The binder covers a mostly nonpolar patch on a bacterial carbohydrate kinase PfkB domain-containing protein. Helices there present small alanines and threonines among larger leucines and isoleucines, with polar and charged residues around the rim.

Target sequence: MVISDYENGVIHPEIIEACLPVARARGVTVVVDAHGGLARFRGATIFTPNQPEAETELGHSLTGDAGVETGARTLLDRLDAKAILITRGQEGMTLVTRDRPGAFHIAAHTMPAVDPTGAGDTVAATFTLAWLAGADASIAATLANTAASIAVSQAGTIAVTAAELRQTIAARRLPHASTPPPRRP

Starting minibinder, 66 residues: SEAEVRRLTRRFKELADRNLAKPREEIDESEVAEMLRIVLRIARSGYLDKALELLRVLIEVVEKQQ

A model of the two together, with the target as the first chain:
């Protein structure tokens, strides 16, 4: 289940309170790609904030790789998550996970000024797919970075794909059935 | 469409076989990127289970690069 909040206030607190306990009880992976108020989603599996969103949640700025690592670790604990992936624009991304100490820092693969609007959505979608496929979190982050470089370097092709992928994942945010009949072989 | 997914799957498997047969230093990064592009396209078409199946193969290729 992927929770994506493009419109502030579109997701009501009552919906979140109903969905998260059911998803956790069913062992469903819950991914949060929201613009703010990450505490609403406490207990979700994966959070993919950008650095400003992480700073807002923490209440202070994050300086350098060490600051981002410490902030991501704090968020991991506060949000009761398994992974925090902070996107840092031209600085790349930083991953922390519950099962390993330290952080995984990945440099940006391409120039982010070419097409920055599609890269964040592509990162979240690709990381989520790789996690669901059973990848180690560092491999999932590596693939997400590759997907972002594809989107930026080939914006017309991949940017459209990333937007549609996020909509497909968001449409499955409720844990209604793990196997929609017509889409499983 | 199911026909498009079958064609993309065939293309993906060709790329995977080529790169799994190579030493890690000869793995073609552009072909790895194309494999990822195929996975994302299949997922976008609503065939998530197929996309995850192929992504597991792509993960094996990426793990061999390490």
């Amino acid at each position: 289940m992927v929770i994506s909040d493009y419109e502030n206030g579109v997701i009501h607190p009552e919906i979140i309170e109903a969905c998260l306990p059911v998803a956790r009880a069913r062992g469903v992976t819950v991914v949060v790609d929201a613009h703010g108020g990450l505490a609403r989603f406490r207990g979700a599996t994966i959070f993919t904030p950008n650095q400003p969103e992480a700073e807002t949640e923490l209440g202070h700025s994050l300086t350098g790789d060490a600051g981002v690592e410490t902030g991501a670790r704090t968020l991991l604990d506060r949000l009761d998550a398994k992974a925090i992936l902070i996107t840092r624009g031209q600085e790349g991304m930083t991953l922390v996970t519950r099962d390993r100490p330290g952080a995984f820092h990945i440099a940006a693969h391409t120039m982010p000024a070419v097409d920055p609007t599609g890269a964040g959505d592509t990162v979240a979608a690709t990381f989520t797919l790789a996690w669901l496929a059973g990848a180690d979190a560092s491999i999932a982050a590596t693939l997400a970075n590759t997907a972002a470089s594809i989107a930026v370097s080939q914006a017309g092709t991949i940017a459209v794909t990333a937007a549609e992928l996020r909509q497909t994942i968001a449409a499955r945010r409720l844990p209604h059935a793990s196997t929609p009949p017509p889409r499983r072989p | 469409s199911e026909a498009e997914v079958r064609r993309l799957t065939r293309r993906f498997k060709e790329l995977a076989d080529r790169n799994l047969a190579k030493p890690r230093e000869e793995i073609d990064e552009s072909e790895v990127a194309e494999m990822l592009r195929i996975v994302l396209r299949i997922a976008r078409s609503g065939y998530l289970d197929k996309a995850l199946e192929l992504l597991r193969v792509l993960i094996e290729v990426v793990e061999k690069q390490q």

All structures and outcomes described here are computed predictions, not laboratory measurements.

At the start, the binder's second helix sets Leu36 against target Thr126, Leu143, Thr146 and Ala147, while Arg37 hydrogen-bonds to target Gln154 and Arg44 forms a salt bridge with target Glu164. The third helix runs from target Leu129 past Ala133 to Ile139. Throughout, residues numbered up to 66 are the binder's, and those from 100 upward are the target's. Each variant is built on the running best and compared with it.

Problem: What does R56W, in the middle of the third helix, do to the starting design?

Solution: Predicted binding is much weaker. Arg56 lies against target Ala133, and with tryptophan there the binder has no reliable placement. A rigid indole may fit poorly where arginine's slender chain can bend along the surface.

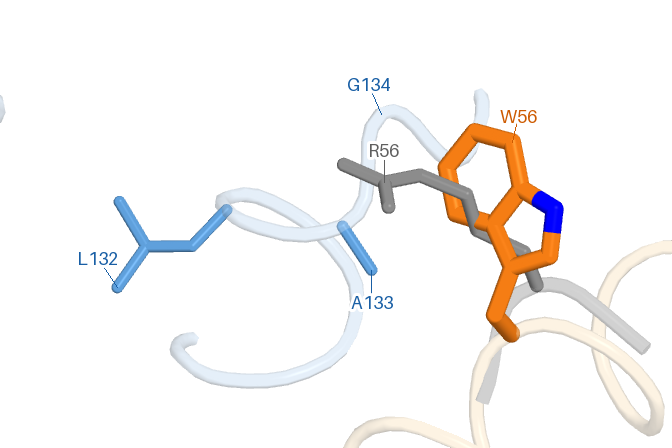
R56W beside target Leu132, Ala133 and Gly134, with the old side chain in gray, the new one in orange and target residues in blue. These views use one predicted model apiece and draw its polar contacts as dashes; the discussion ignores those that don't recur across predictions.

Problem: How does A43I+L52Y+Q66N fare?

Solution: It is expected to reduce affinity. Ala43, on the second helix, grazes target Leu129, whereas Ile43 meets Thr168. Leu52 covers target Leu129, Leu132 and Ala133, but Tyr52 keeps only Ala133. The terminal Asn66 stays on Ile139. As the binder shifts, Leu55 loses target Ala130 and Arg56 loses Ala133. Poorer seating of the third helix is a plausible cause, though no single replacement can be blamed.

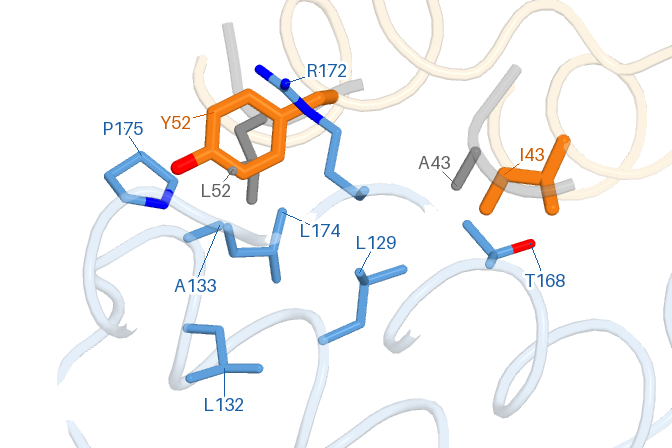
L52Y and A43I with target residues including Leu129, Leu132, Ala133 and Thr168.

Problem: What follows from E2R+A43N?

Solution: Predicted binding is essentially unchanged. Position 2, near the N-terminus, has no lasting target contact with either charge. Asn43 rests more fully on target Leu129 than alanine does, and the binder moves, but the added contact brings no net benefit. The starting design remains the running best.

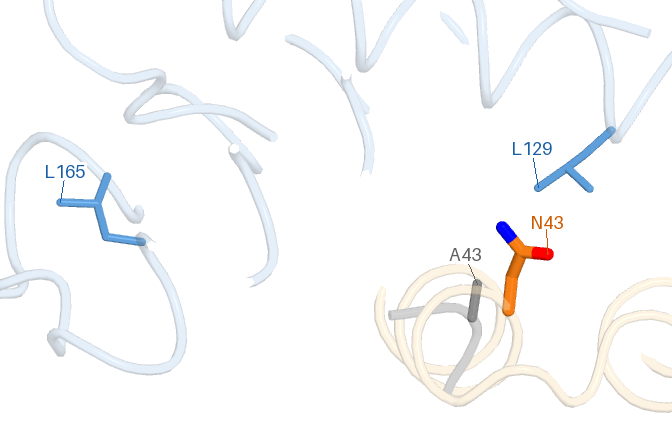
A43N near target Leu129 and Leu165.

Problem: What happens when Q66W changes the binder's last residue?

Solution: Predicted binding is reduced. Gln66 touches target Ile139, while Trp66 lies on Thr142 in a shifted pose, and binder Leu58 comes away from target Leu143. Accommodating a large ring at the tip may cost nonpolar packing farther along the helix.

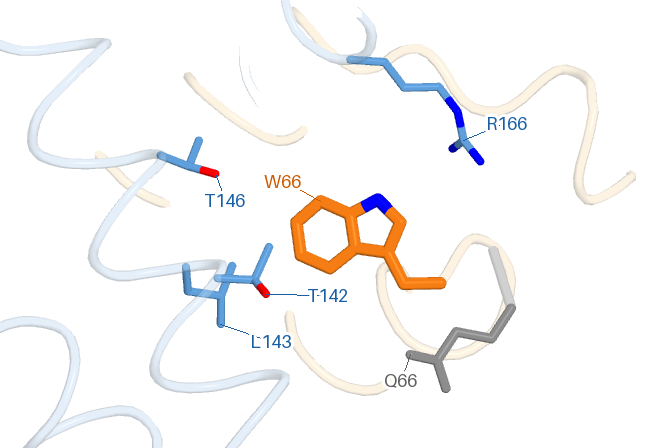
Q66W near target Thr142, Leu143 and Thr146, with the old binder laid onto the new pose.

Problem: Where does E2R+A33E+L55V leave the design?

Solution: This variant has weaker predicted binding. Leu55, on the third helix, spans target Leu129, Ala130 and Ala133, but the shorter valine reaches only Leu129. On the second helix, Ala33 skims target Thr146 and Ile150; in the variant, Glu33 and Arg37 both settle against Ile150. Arg2 makes no steady contact. Lost reach at 55 could explain the result, as could a charge beside a nonpolar residue.

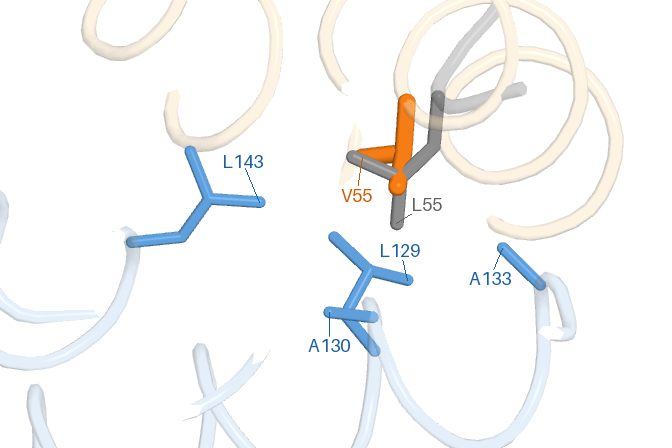
L55V with target Leu129, Ala130, Ala133 and Leu143.

Problem: How does the third helix respond to R56L?

Solution: The replacement is expected to reduce affinity sharply. Arginine's contact with target Ala133 gives way to a complex with no dependable pose. Leucine would seem a natural partner for alanine, so hydrophobicity alone is apparently not enough here. Arginine's length or charged tip may matter.

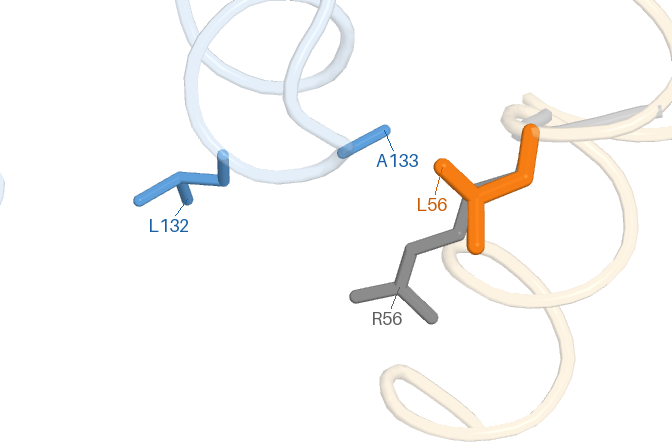
R56L beside target Leu132 and Ala133, with the variant laid onto the earlier design's pose.

Problem: What is the effect of L40E+A43V+R56K?

Solution: Predicted binding is greatly reduced. Leu40, on the second helix, lightly touches target Thr126, Leu129 and Ala147, with Ala43 also near Leu129 and Arg56 on Ala133. The variant cannot be placed with confidence. Burying a glutamate among these uncharged residues would probably be costly, but the other two replacements may contribute.

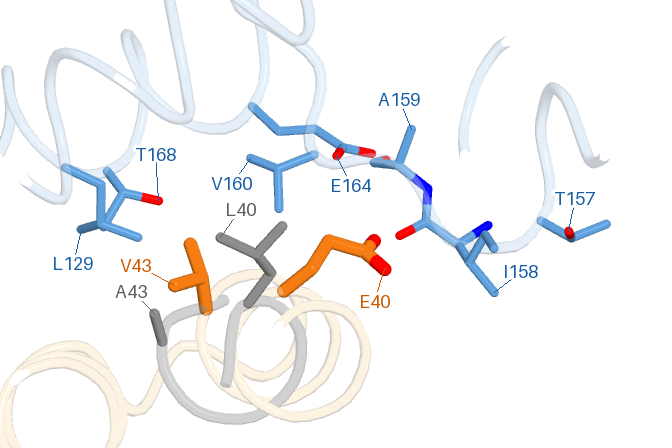
L40E and A43V with target residues including Leu129, Ile158, Val160 and Glu164.

Problem: What comes of A33R+L52H?

Solution: Predicted binding is far weaker, and no clear docking position emerges. A long, charged side chain replaces the small Ala33 beside target Thr146 and Ile150, and a polar ring replaces the leucine covering target Leu129, Leu132 and Ala133. Either could be a poor match for these largely nonpolar spots.

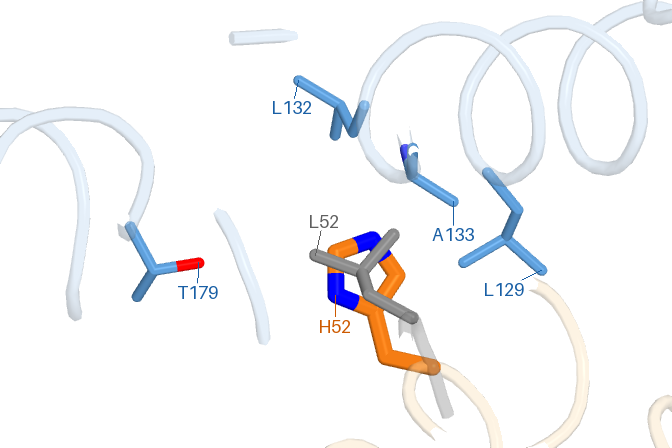
L52H near target Leu129, Leu132, Ala133 and Thr179.

Problem: What does L48P do at the start of the third helix?

Solution: It is expected to reduce affinity. Leu48 brushes target Leu129 and Arg172, whereas Pro48 has no consistent contact. The binder shifts, bringing Leu40 against target Ile158. Because the lost contacts are light, proline's restriction of the backbone may matter as much as the missing leucine.

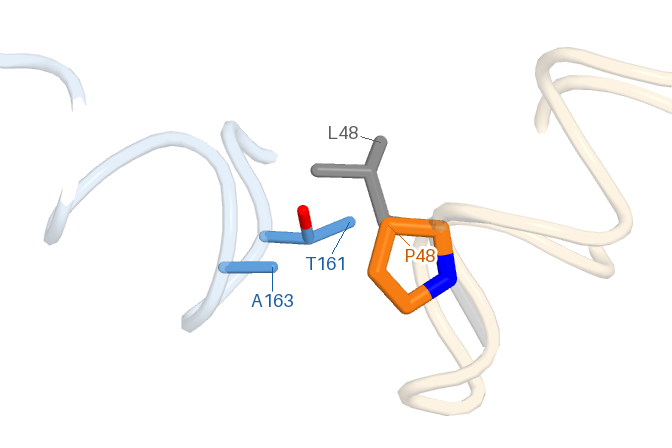
L48P near target Thr161 and Ala163, with the old binder laid onto the new pose.

Problem: How does R44K+L48N+D49G, flanking the turn between the second and third helices, compare?

Solution: Predicted binding is weaker. In the running best, Arg44 pairs with target Glu164, Leu48 just reaches Leu129 and Arg172, and Asp49 has no steady partner. The variant's pose is too uncertain to assign new contacts. Glycine may loosen the helix, and asparagine removes nonpolar surface, but their effects cannot be separated from lysine's.

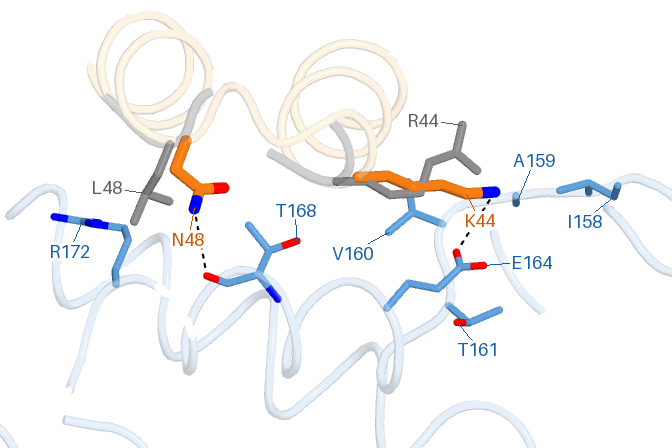
R44K and L48N with target residues including Glu164, Thr168 and Arg172.

Problem: What results from D49L+L52F+Q66R?

Solution: Predicted binding is reduced. Position 49 still has no regular contact, and Phe52 keeps leucine's partners. Arg66 retains target Ile139 and adds a salt bridge to Asp136 and a hydrogen bond to Ser138, though it also nears the like-charged Arg100. The binder moves, separating Leu55 from target Ala130 and Arg56 from Ala133. The Tyr52 variant shows the same losses, suggesting that a ring at 52 may lift this stretch of helix.

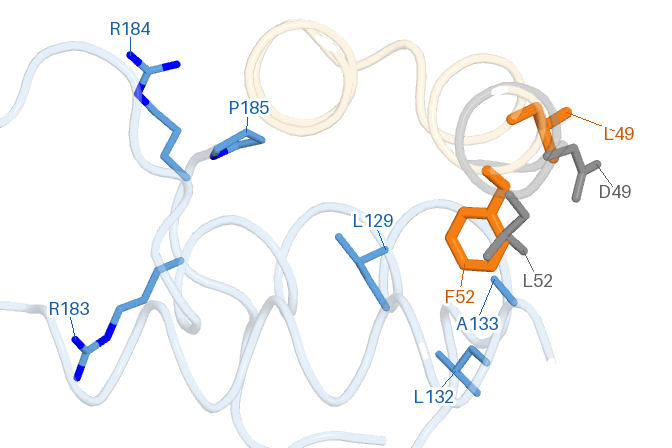
L52F and D49L with target residues including Leu129, Leu132, Ala133 and Arg183.

Problem: How does E2R+A43N+R44A turn out?

Solution: Predicted binding is improved, and this variant becomes the running best. Arg2 has no stable contact, Asn43 leans on target Leu129, and the pose shifts. Ala44, late in the second helix, gives up the salt bridge to target Glu164 and gains nothing in its place.

Since E2R+A43N alone is neutral, the comparison points to R44A, at least alongside those two. An exposed salt bridge can be worth little, because both charges are already well served by water. Removing this one may free the binder to sit better on the nonpolar patch.

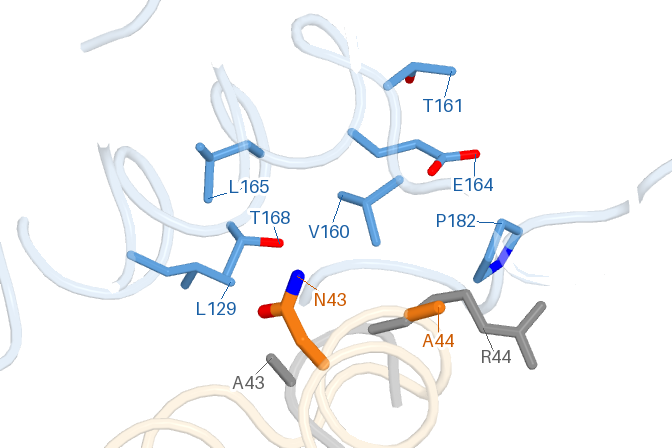
R44A and A43N with target residues including Leu129, Glu164 and Leu165.

Problem: What does L40W+R56E do to this running best?

Solution: The pair is expected to reduce affinity greatly. Leu40's light contacts with target Thr126, Leu129 and Ala147, and Arg56's with Ala133, give way to an unresolved pose. Tryptophan may crowd the interface, while glutamate shortens residue 56 and reverses its charge. Arg56 replacements are damaging on their own in earlier variants, so Trp40's share is unclear.

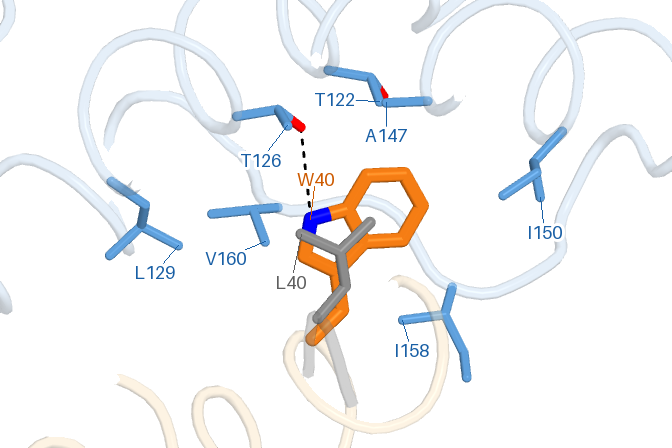
L40W with target residues including Thr126, Leu129, Ala147 and Ile150.

Problem: What changes with L55M, on the third helix?

Solution: Predicted binding is stronger, and Met55 is carried forward. It covers the same target Leu129, Ala130 and Ala133 as leucine, while binder Ile59 regains a contact with Ala133 seen in the starting design. Methionine is longer, unbranched and flexible, so it may mould itself to the low alanine surface and let the next helical turn settle.

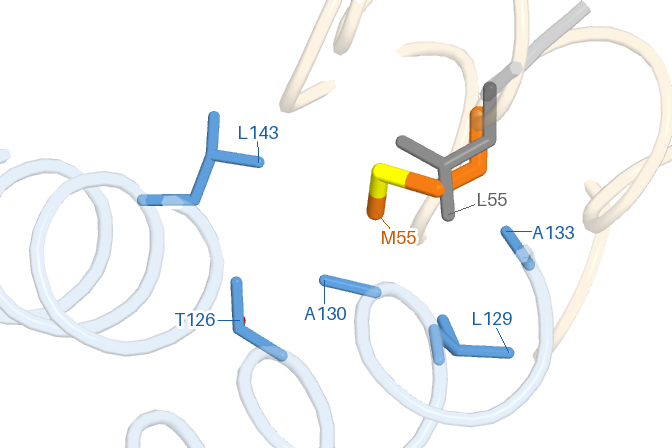
L55M with target Thr126, Leu129, Ala130, Ala133 and Leu143.

Problem: What about E4R+Y47M, in the first helix and the loop before the third?

Solution: Together they are expected to enhance affinity, and both join the running best. Neither position touches the target consistently, before or after, so the contacts do not explain the gain. An effect on overall charge or on the binder's own fold is possible.

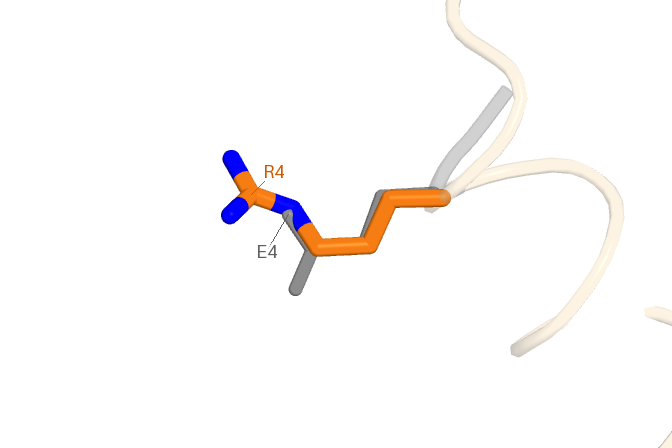
E4R with the old binder laid onto the new pose and no target residue close enough to draw.

Problem: How does the design take R37I+I59W?

Solution: Predicted binding is much reduced. Arg37 by now rests on target Ile150, as does its isoleucine replacement. Ile59, on the third helix, covers target Ala133 and Ala135, whereas Trp59 lies over Gly134 and Ala135. In the altered pose, Leu36 loses target Thr126 and Ile150, and Gln66 loses Ile139. The indole may act as a wedge, though its effect is not isolated.

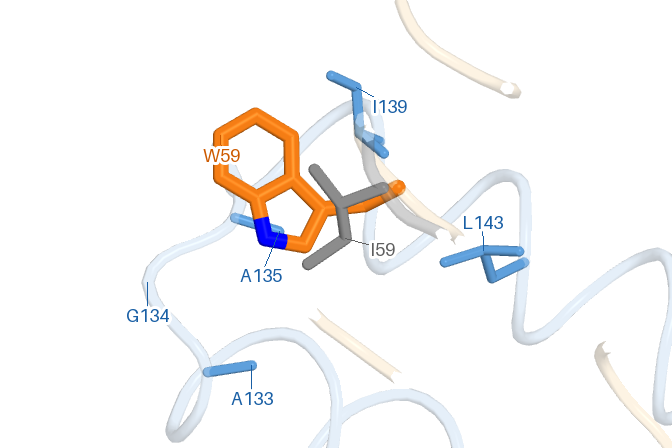
I59W near target Ala133, Gly134, Ala135 and Ile139, with the old binder laid onto the new pose.

Problem: What is the outcome of A33I+G46A?

Solution: Predicted binding is far weaker. In the running best, Ala33 sits snugly against target Ile150, yet the larger Ile33 only grazes it once the binder shifts. Loop position 46 has no steady contact either way. Extra bulk at 33 may push the second helix away, or the turn may need a backbone shape that glycine adopts more easily.

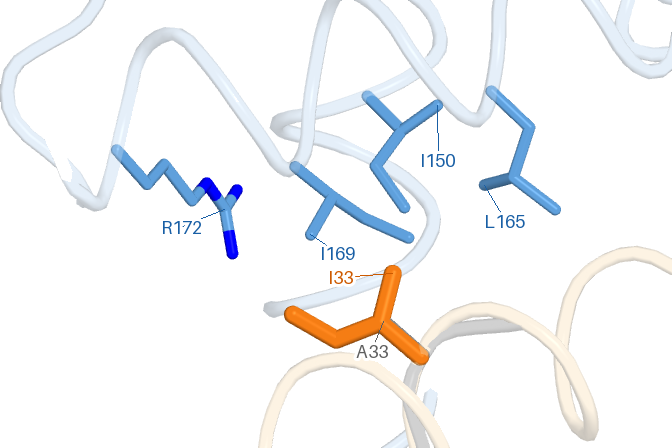
A33I near target Ile150, Leu165, Ile169 and Arg172, with the old binder laid onto the new pose.

The best design overall carries E2R+E4R+A43N+R44A+Y47M+L55M. Its predicted binding is much stronger than the starting design's, and its interface is modelled with confidence.

Final sequence: SRARVRRLTRRFKELADRNLAKPREEIDESEVAEMLRIVLRINASGMLDKALELMRVLIEVVEKQQ

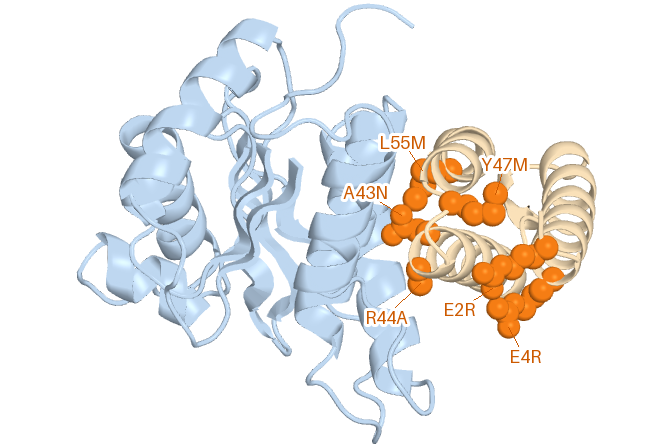
The final complex, with the target in pale blue, the binder in pale orange and side chains that differ from the start as orange spheres.

Against this target, the predictions favor two helices fitted closely to the patch, mainly through aliphatic side chains. On the binder's second helix, Leu36 covers target Thr126, Leu143, Thr146, Ala147 and Ile150. A small Ala33 and the chain of Arg37 also meet Ile150, and Asn43 rests on Leu129. Alongside Arg2 and Asn43, alanine is preferred at 44 over the salt-bridging arginine.

On the third helix, the predictions favor leucine at 52, flexible methionine at 55, arginine at 56 and isoleucine at 59, all gathered around target Ala133. Leu58 and Val62 cover target Leu143, and Val62, Glu63 and Gln66 meet Ile139. Arg4 and Met47 help as a pair without steady target contact.

The clearest thing to avoid is replacing Arg56, since every variant that does so has far weaker predicted binding. Proline at 48 and tryptophan at 66 are each disfavored alone. With less certainty, because they come in combinations, the predictions also argue against rings at 40, 52 and 59, charge at 40, larger residues at 33, a shorter one at 55 and the loss of Gly46.